# Nanobody edits against an IrrE N-terminal-like domain-containing protein

The surface covered by the nanobody (VHH) was made of helices and adjoining loops of the target, an IrrE N-terminal-like domain-containing protein from Bacillota. It mixed hydrophobic side chains with charged ones. All structures and binding outcomes here were computational predictions, and none was measured in an assay.

Target sequence: MIKNIVVELVKKYKTNCPFALAKELNINITYEPLGQTMGYYTKDFRIKFIHINQHLIKKERIFTCAHELGHAVVHTNVNTPFLKRHTLFSVAKIEREANTFAVELLLPDSTLQEYQEASLYTLADIAGIPKKLAELKKF

Starting nanobody sequence: QVQLVESGGGLVRTGGSLRLSCAASGSDSFALRVKWYRQAPGLQREWIATILPDGRIDYASSVEGRFTGSRENEETVYLYLNNLEPEDTAVYYCEVKWGFGGGSYWGQGTQVTVSS

In silico complex, binder last:
Amino acid sequence: MIKNIVVELVKKYKTNCPFALAKELNINITYEPLGQTMGYYTKDFRIKFIHINQHLIKKERIFTCAHELGHAVVHTNVNTPFLKRHTLFSVAKIEREANTFAVELLLPDSTLQEYQEASLYTLADIAGIPKKLAELKKF
Amino acid sequence: QVQLVESGGGLVRTGGSLRLSCAASGSDSFALRVKWYRQAPGLQREWIATILPDGRIDYASSVEGRFTGSRENEETVYLYLNNLEPEDTAVYYCEVKWGFGGGSYWGQGTQVTVSS
Repeated sequence: MIKNIVVELVKKYKTNCPFALAKELNINITYEPLGQTMGYYTKDFRIKFIHINQHLIKKERIFTCAHELGHAVVHTNVNTPFLKRHTLFSVAKIEREANTFAVELLLPDSTLQEYQEASLYTLADIAGIPKKLAELKKF
Repeated sequence: QVQLVESGGGLVRTGGSLRLSCAASGSDSFALRVKWYRQAPGLQREWIATILPDGRIDYASSVEGRFTGSRENEETVYLYLNNLEPEDTAVYYCEVKWGFGGGSYWGQGTQVTVSS
């Protein structure tokens, strides 16, 4: 299960920050102009890259990094799609798994339990998760 | 390293207004909850407001009705100080609970001085 992979990563490295986790996992993060593409993951031989559009706002940058980290961890050796705003809600398994990884990473159960008065959608929004994807959170 | 910076303080006359800000710099994280405190010379640090993730704000009775908080975005929170009195003279601090790493951080503070 994707959630279990996320929980074990956070436990091992003591952080749910996707940027810090990429560093711990020796995944290079590059920022570049990508037009309408938000980001993508590549592996060139043994070197892993997360490519992030340098023009994203912070919320988008956070979500994009978490999504591509999901590819780096779960889909390590698979050609993965470019992330674009119009495909954020794709039901394709590979994208749904990367989105699920991002949601579970950015919105741990402890945050939901600490701020029970706030809705799931409010907490997701603050964490950079597109509201439609908040429903990927599993309990 | 995350840097937390309060700003917007200054010298103002009684009845005046100021806008304080609490902003993260160099942060890859987001603010879950922000608290404002103040400390007058020779006194203990006093809690004055909490800005919750859903935008609700709890105020200390000493400032309710005069101070208003707001969340501008994931990196910046404001505290509007209205109808200031000399007793509001203090260093104002924000404390942020971050979404990544779980810790809380304090800024260096911003001085507010209210003259008669």

Numbering is sequential along each chain and follows no antibody scheme. A script chose the edits, all of them in the binder. Each trial was built on and compared with the baseline, the best design up to that point.

## Trial 1: serine in place of Ala31

For serine in place of Ala31 in CDR1, the predicted outcome was essentially unchanged affinity. Both side chains only grazed target Ile126, so the added hydroxyl apparently had little to engage. Binder Glu74 lost its salt bridge to target Lys59 without evident cost. The baseline kept alanine.

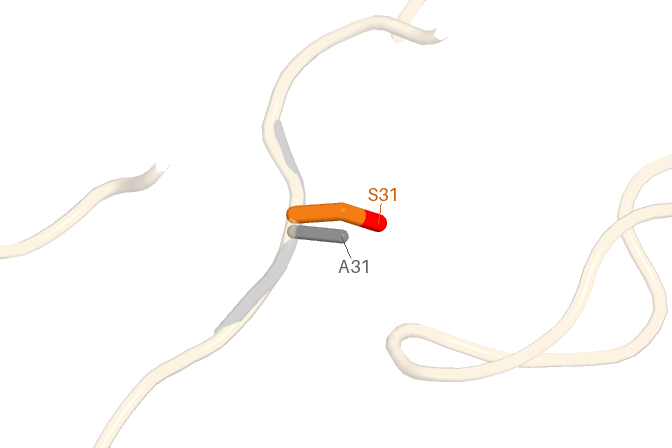
Serine in place of Ala31, with the old side chain gray and the new one orange; target residues, blue in these close-ups, are too distant to appear here. Only one of the repeated predictions is pictured each time, with dashes for its possible hydrogen bonds; some don't hold up in repeat predictions, and the text doesn't count them.

## Trial 2: tyrosine in place of Ser29

Tyrosine in place of Ser29 in CDR1 gave poorer predicted binding. The backbone hydrogen bond from this position to target Lys58 survived, but the one from neighbouring binder Ser27 did not. The bulky ring may have displaced the loop while adding no packing of its own. Serine stayed.

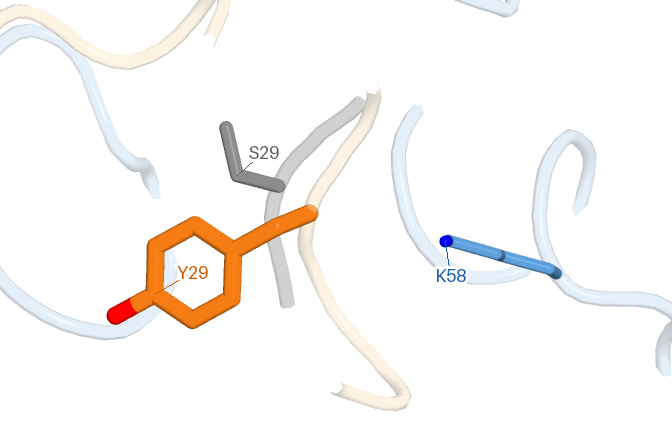
Tyrosine in place of Ser29, beside target Lys58.

## Trial 3: glycine in place of Pro53

With glycine in place of Pro53 in CDR2, the modelled grip on the target was far looser. Proline had rested against target Tyr115 and Leu123, whereas the variant could not be placed reliably. Glycine probably sacrificed both a compact hydrophobic surface and backbone rigidity. The edit was dropped.

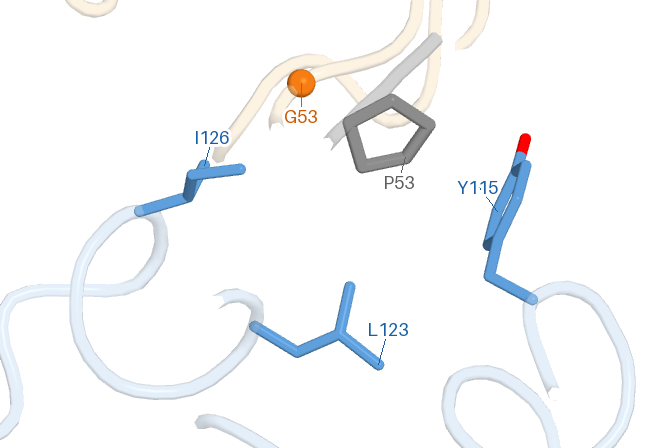
Glycine in place of Pro53, with the variant laid onto the earlier design's pose near target Tyr115, Leu123 and Ile126.

## Trial 4: lysine in place of Asp54

According to the prediction, lysine in place of Asp54 in CDR2 made the binder much worse at holding the target. Aspartate had lain against target Ala118, and no dependable pose emerged with lysine. A long side chain may have fitted poorly here, despite the opposite charge of nearby target Glu117. Aspartate was retained.

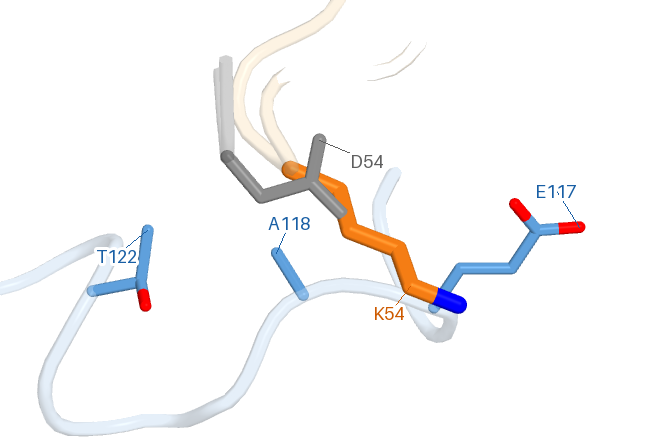
Lysine in place of Asp54, near target Glu117, Ala118 and Thr122.

## Trial 5: leucine in place of Phe30 and arginine in place of Gly99

With leucine in place of Phe30 in CDR1 and arginine in place of Gly99 in CDR3, the complex was expected to be much less stable. Phe30 had covered target Ile126 and Ala127, and Gly99 had brushed target Asn16. The variant's position was uncertain. A smaller side chain or a charge near hydrophobic surface could have been responsible, but this trial could not separate them. Neither edit was kept.

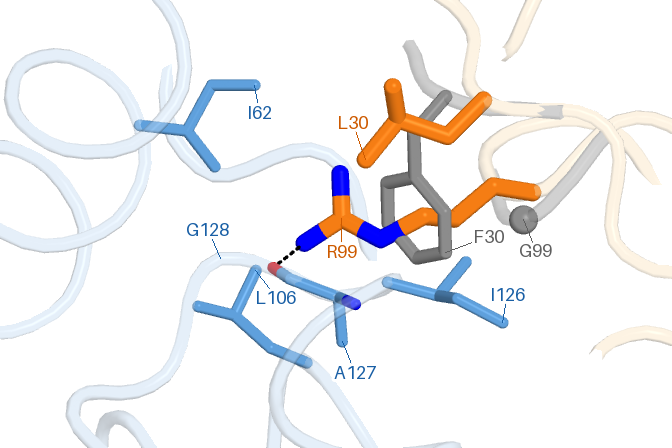
Leucine in place of Phe30 and arginine in place of Gly99, near target Ile62, Leu106, Ile126 and Ala127.

## Trial 6: isoleucine in place of Ala31

In the modelling, isoleucine in place of Ala31 appeared to boost binding. Like alanine and serine, it scarcely reached target Ile126. Binder Gly101, however, gained a backbone hydrogen bond to target Asn16, so the branched side chain may have acted indirectly through loop arrangement. This variant became the baseline.

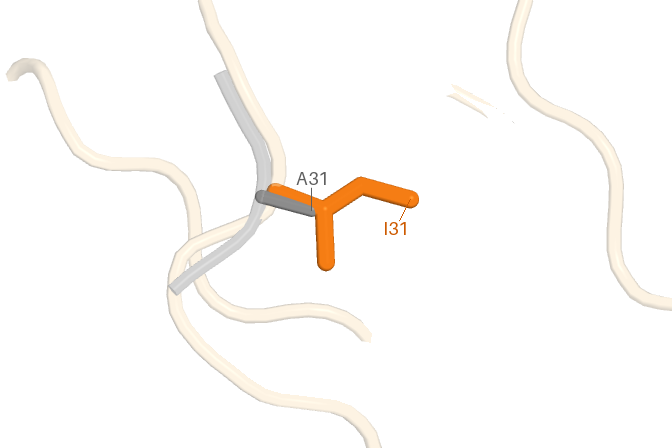
Isoleucine in place of Ala31, with no target residue close enough to be drawn.

## Trial 7: tyrosine in place of Phe30

For tyrosine in place of Phe30, the predicted outcome was about the same affinity. Either ring lay against target Ile126 and Ala127, suggesting that the aromatic surface mattered and the hydroxyl was merely tolerated. The baseline kept phenylalanine.

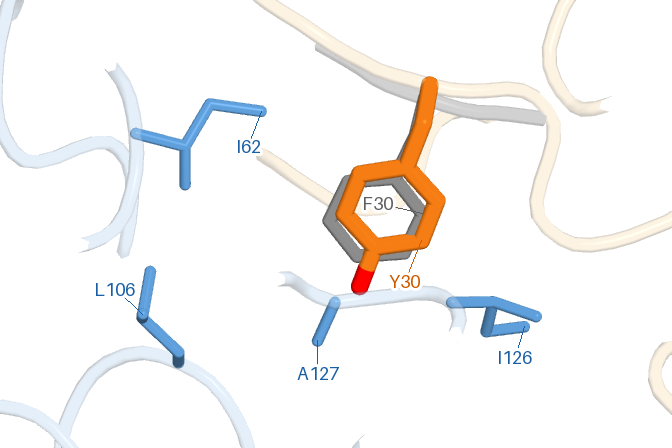
Tyrosine in place of Phe30, among target Ile62, Leu106, Ile126 and Ala127.

## Trial 8: phenylalanine in place of Trp98

Phenylalanine in place of Trp98 in CDR3 gave improved predicted binding. Neither ring touched the target consistently, and the hydrogen bond from binder Gly101 to target Asn16 disappeared, so the contacts did not explain the gain. The edit was carried forward.

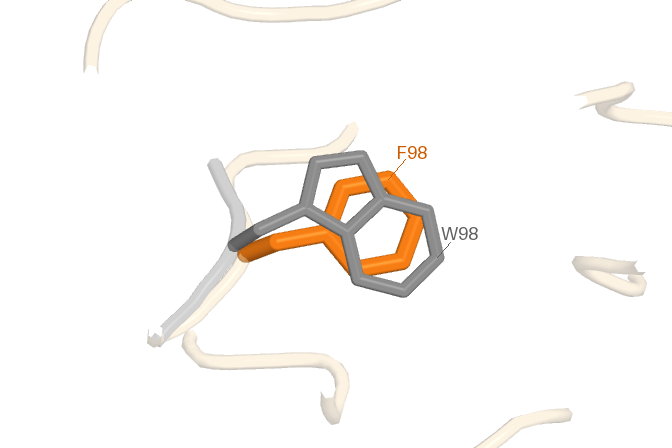
Phenylalanine in place of Trp98, with no target residue near enough to be shown.

## Trial 9: tryptophan in place of Phe100

With tryptophan in place of Phe100 in CDR3, the modelled grip was far looser. Phenylalanine had nestled among target Asn16, Cys17, Pro18, Ile62 and Leu106, but the variant found no reliable pose. The larger indole ring probably exceeded the available space and was not adopted.

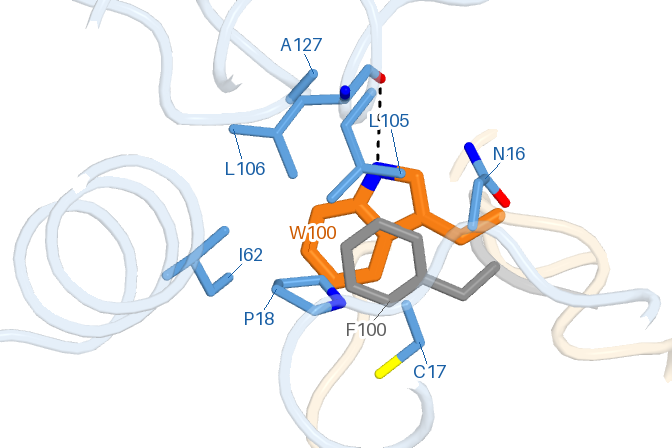
Tryptophan in place of Phe100, among target Asn16, Cys17, Pro18, Ile62 and Leu106.

## Trial 10: threonine in place of Ile57 and isoleucine in place of Gly99

According to the prediction, threonine in place of Ile57 in CDR2, together with isoleucine in place of Gly99, made the binder better at holding the target. Position 57 made no lasting contact in either form. Whereas glycine had only brushed target Asn16, Ile99 formed a backbone hydrogen bond to it and packed against target Ile126 and Ala127.

Binder Asp28 also gained a salt bridge to target Arg61, and binder Phe30 reached target Lys58 and Lys59. Binder Arg56 and Phe100 lost contact with target Glu117 and Pro18, respectively. Covering more hydrophobic surface was a plausible benefit, although neither edit was tested alone. Both entered the baseline.

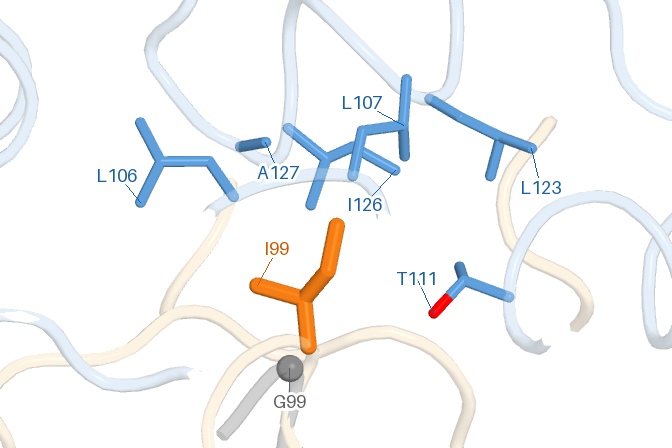
Isoleucine in place of Gly99, near target Leu106, Leu107, Leu123, Ile126 and Ala127.

## Trial 11: alanine in place of Pro53 and glutamate in place of Asp54

With alanine in place of Pro53 and glutamate in place of Asp54, the complex was expected to be much less stable. Position 53 left target Tyr115 and Leu123 for Ile126, while Glu54 pressed on target Ala118 and Thr122, which aspartate had only skimmed. Binder Phe30 and Leu32 lost their respective contacts with target Ile126 and Thr111. The binder seemed to have shifted, though neither edit could be blamed alone. Both were discarded.

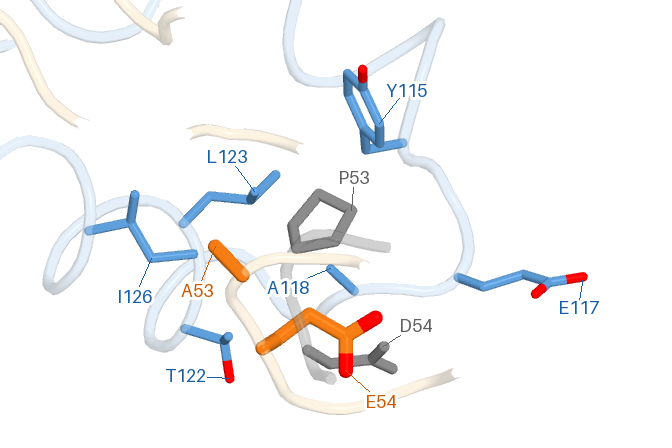
Alanine in place of Pro53 and glutamate in place of Asp54, near target Tyr115, Ala118, Thr122, Leu123 and Ile126.

## Trial 12: leucine in place of Phe30

In the modelling, leucine in place of Phe30, this time alone, appeared to compromise binding. It kept contact with target Lys58 and Ile62 and picked up Ala127, but lost Lys59 and Ile126. Binder Ser27 lost its hydrogen bond to target Lys58, although binder Gly26 formed one, and the salt bridge from binder Asp28 to target Arg61 broke. Leucine probably spanned this surface less well than an aromatic ring. Phenylalanine remained.

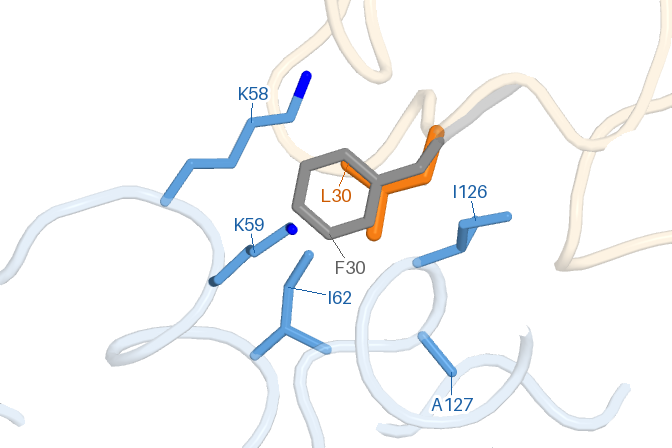
Leucine in place of Phe30, among target Lys58, Lys59, Ile62, Ile126 and Ala127.

## Trial 13: leucine in place of Phe100

For leucine in place of Phe100, the predicted outcome was a gain of affinity. Leucine held on to target Cys17, Ile62 and Leu106 while giving up Asn16 and Ala127. Binder Asp28 lost its salt bridge to target Arg61, and binder Glu75 no longer packed against target Lys58. Taken with the tryptophan result, this suggested a confined site where fit mattered more than size. The variant became the baseline.

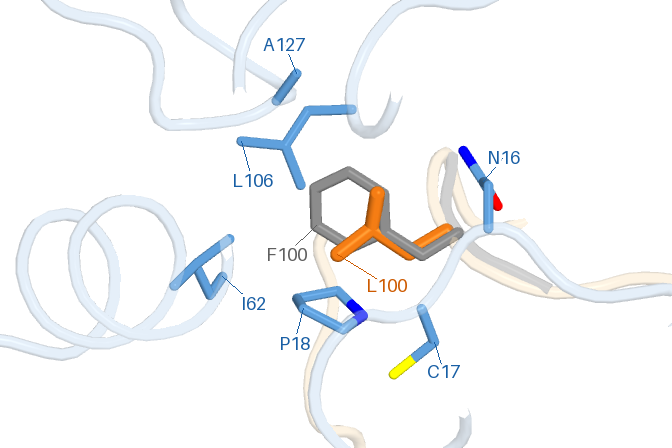
Leucine in place of Phe100, among target Cys17, Ile62 and Leu106.

## Trial 14: leucine in place of Asp54

Leucine in place of Asp54 gave much poorer predicted binding. Aspartate had skimmed target Glu117, Ala118 and Thr122, and leucine skimmed only Glu117 and Thr122. That small difference did not explain the large loss, though a hydrophobic group may have been ill suited to this partly polar edge. Aspartate stayed.

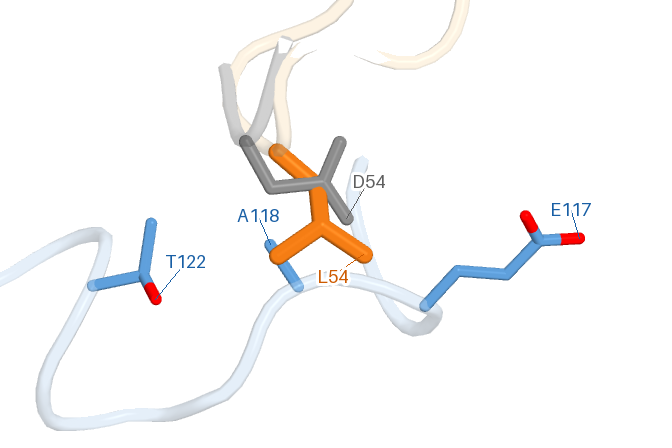
Leucine in place of Asp54, near target Glu117, Ala118 and Thr122.

## Trial 15: asparagine in place of Asp54

With asparagine in place of Asp54, the modelled grip was about as tight as before. The amide went beyond aspartate's glancing contacts, hydrogen bonding to the backbone of target Glu117 and packing against target Ala118. Binder Leu52 also met target Glu117. The position thus seemed to need a short polar side chain, with the charge dispensable. The baseline was unchanged.

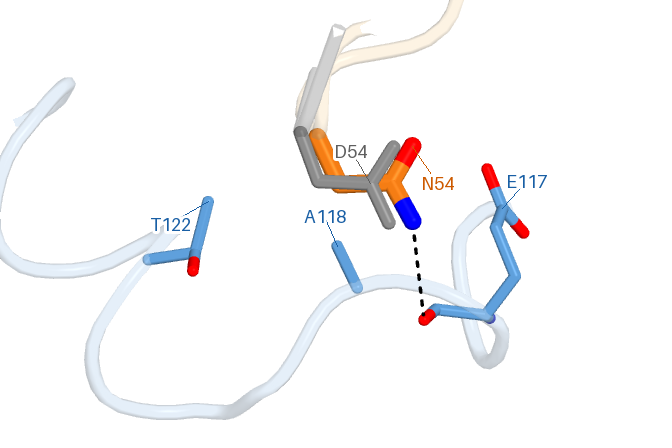
Asparagine in place of Asp54, beside target Glu117, Ala118 and Thr122.

## Trial 16: phenylalanine in place of Gly101

According to the prediction, phenylalanine in place of Gly101 in CDR3 made the binder worse at holding the target. In this baseline, glycine again formed a backbone hydrogen bond to target Asn16. Phenylalanine traded it for packing against target Cys17, apparently an unfavourable exchange. Glycine was retained.

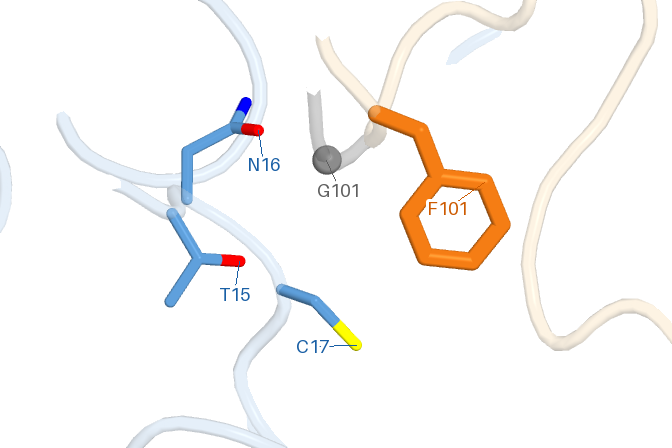
Phenylalanine in place of Gly101, near target Thr15, Asn16 and Cys17.

## Trial 17: arginine in place of Gly101

With arginine in place of Gly101, the complex was expected to be less stable. The backbone hydrogen bond to target Asn16 dwindled to a faint contact. Since two chemically different side chains had both removed that bond, glycine's small size or flexibility probably enabled the close approach. The edit was dropped.

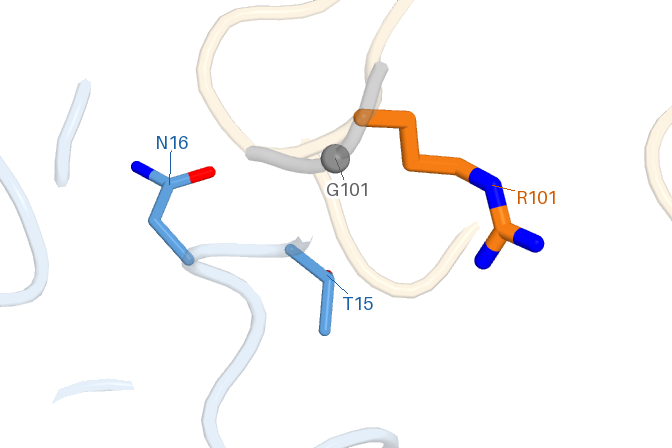
Arginine in place of Gly101, near target Thr15 and Asn16.

## Trial 18: glutamine in place of Pro53

In the modelling, glutamine in place of Pro53 appeared to compromise binding severely. Like alanine, it left target Tyr115 and Leu123 for Ile126. Binder Leu32 lost target Thr111, and binder Lys97 lost its salt bridge to target Glu114. New contacts from binder Asp54 and Arg56 to target Thr122 and Ala118, respectively, did not compensate. Proline's rigid ring seemed to seat the binder, and it stayed.

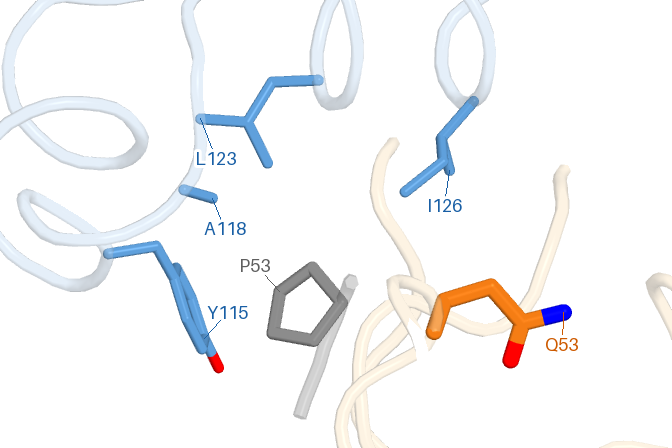
Glutamine in place of Pro53, near target Tyr115, Ala118, Leu123 and Ile126.

## The final design and what the predictions favoured

The best design came from trial 13 and carried Ile31, Thr57, Phe98, Ile99 and Leu100. Its interface was modelled with confidence, and its predicted binding was far better than at the start.

Final nanobody sequence: QVQLVESGGGLVRTGGSLRLSCAASGSDSFILRVKWYRQAPGLQREWIATILPDGRTDYASSVEGRFTGSRENEETVYLYLNNLEPEDTAVYYCEVKFILGGGSYWGQGTQVTVSS

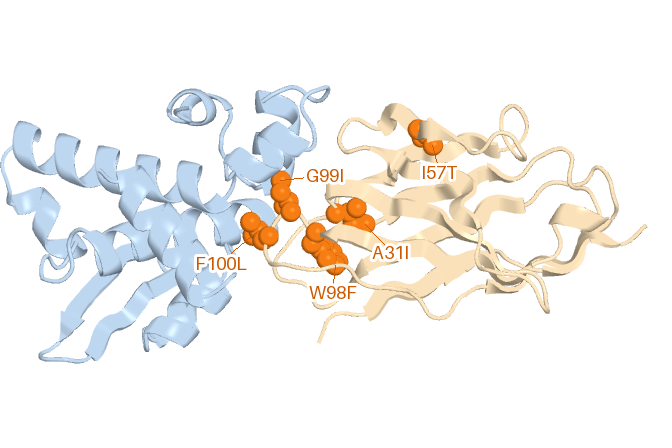
The whole final complex, with the target pale blue, the binder pale orange and the side chains that differ from the start as orange spheres.

The predictions favoured hydrophobic side chains sized to each part of the target. These were an aromatic ring at binder position 30 against target Ile62 and Ile126, proline at 53 against target Tyr115 and Leu123, and leucine at 100 against target Cys17, Ile62 and Leu106. Binder Ile99 covered target Ile126 and Ala127, though its contribution was not isolated. Binder Leu32, Arg33 and Leu52 also surrounded target Tyr115. Binder Ile31 and Phe98 were favoured despite little or no direct contact.

Polar contacts completed the interface. The backbones of binder Ser27 and Ser29 bonded to target Lys58, and that of binder Gly101 to target Asn16. Binder Glu74, Glu75 and Lys97, never themselves edited, formed salt bridges with target Lys59, Lys58 and Glu114, respectively. At binder position 54, the predictions favoured a short polar residue, either aspartate or asparagine. They argued against replacing binder Pro53, and against bulk at binder positions 29 and 101, leucine at 30, lysine or leucine at 54, and tryptophan at 100.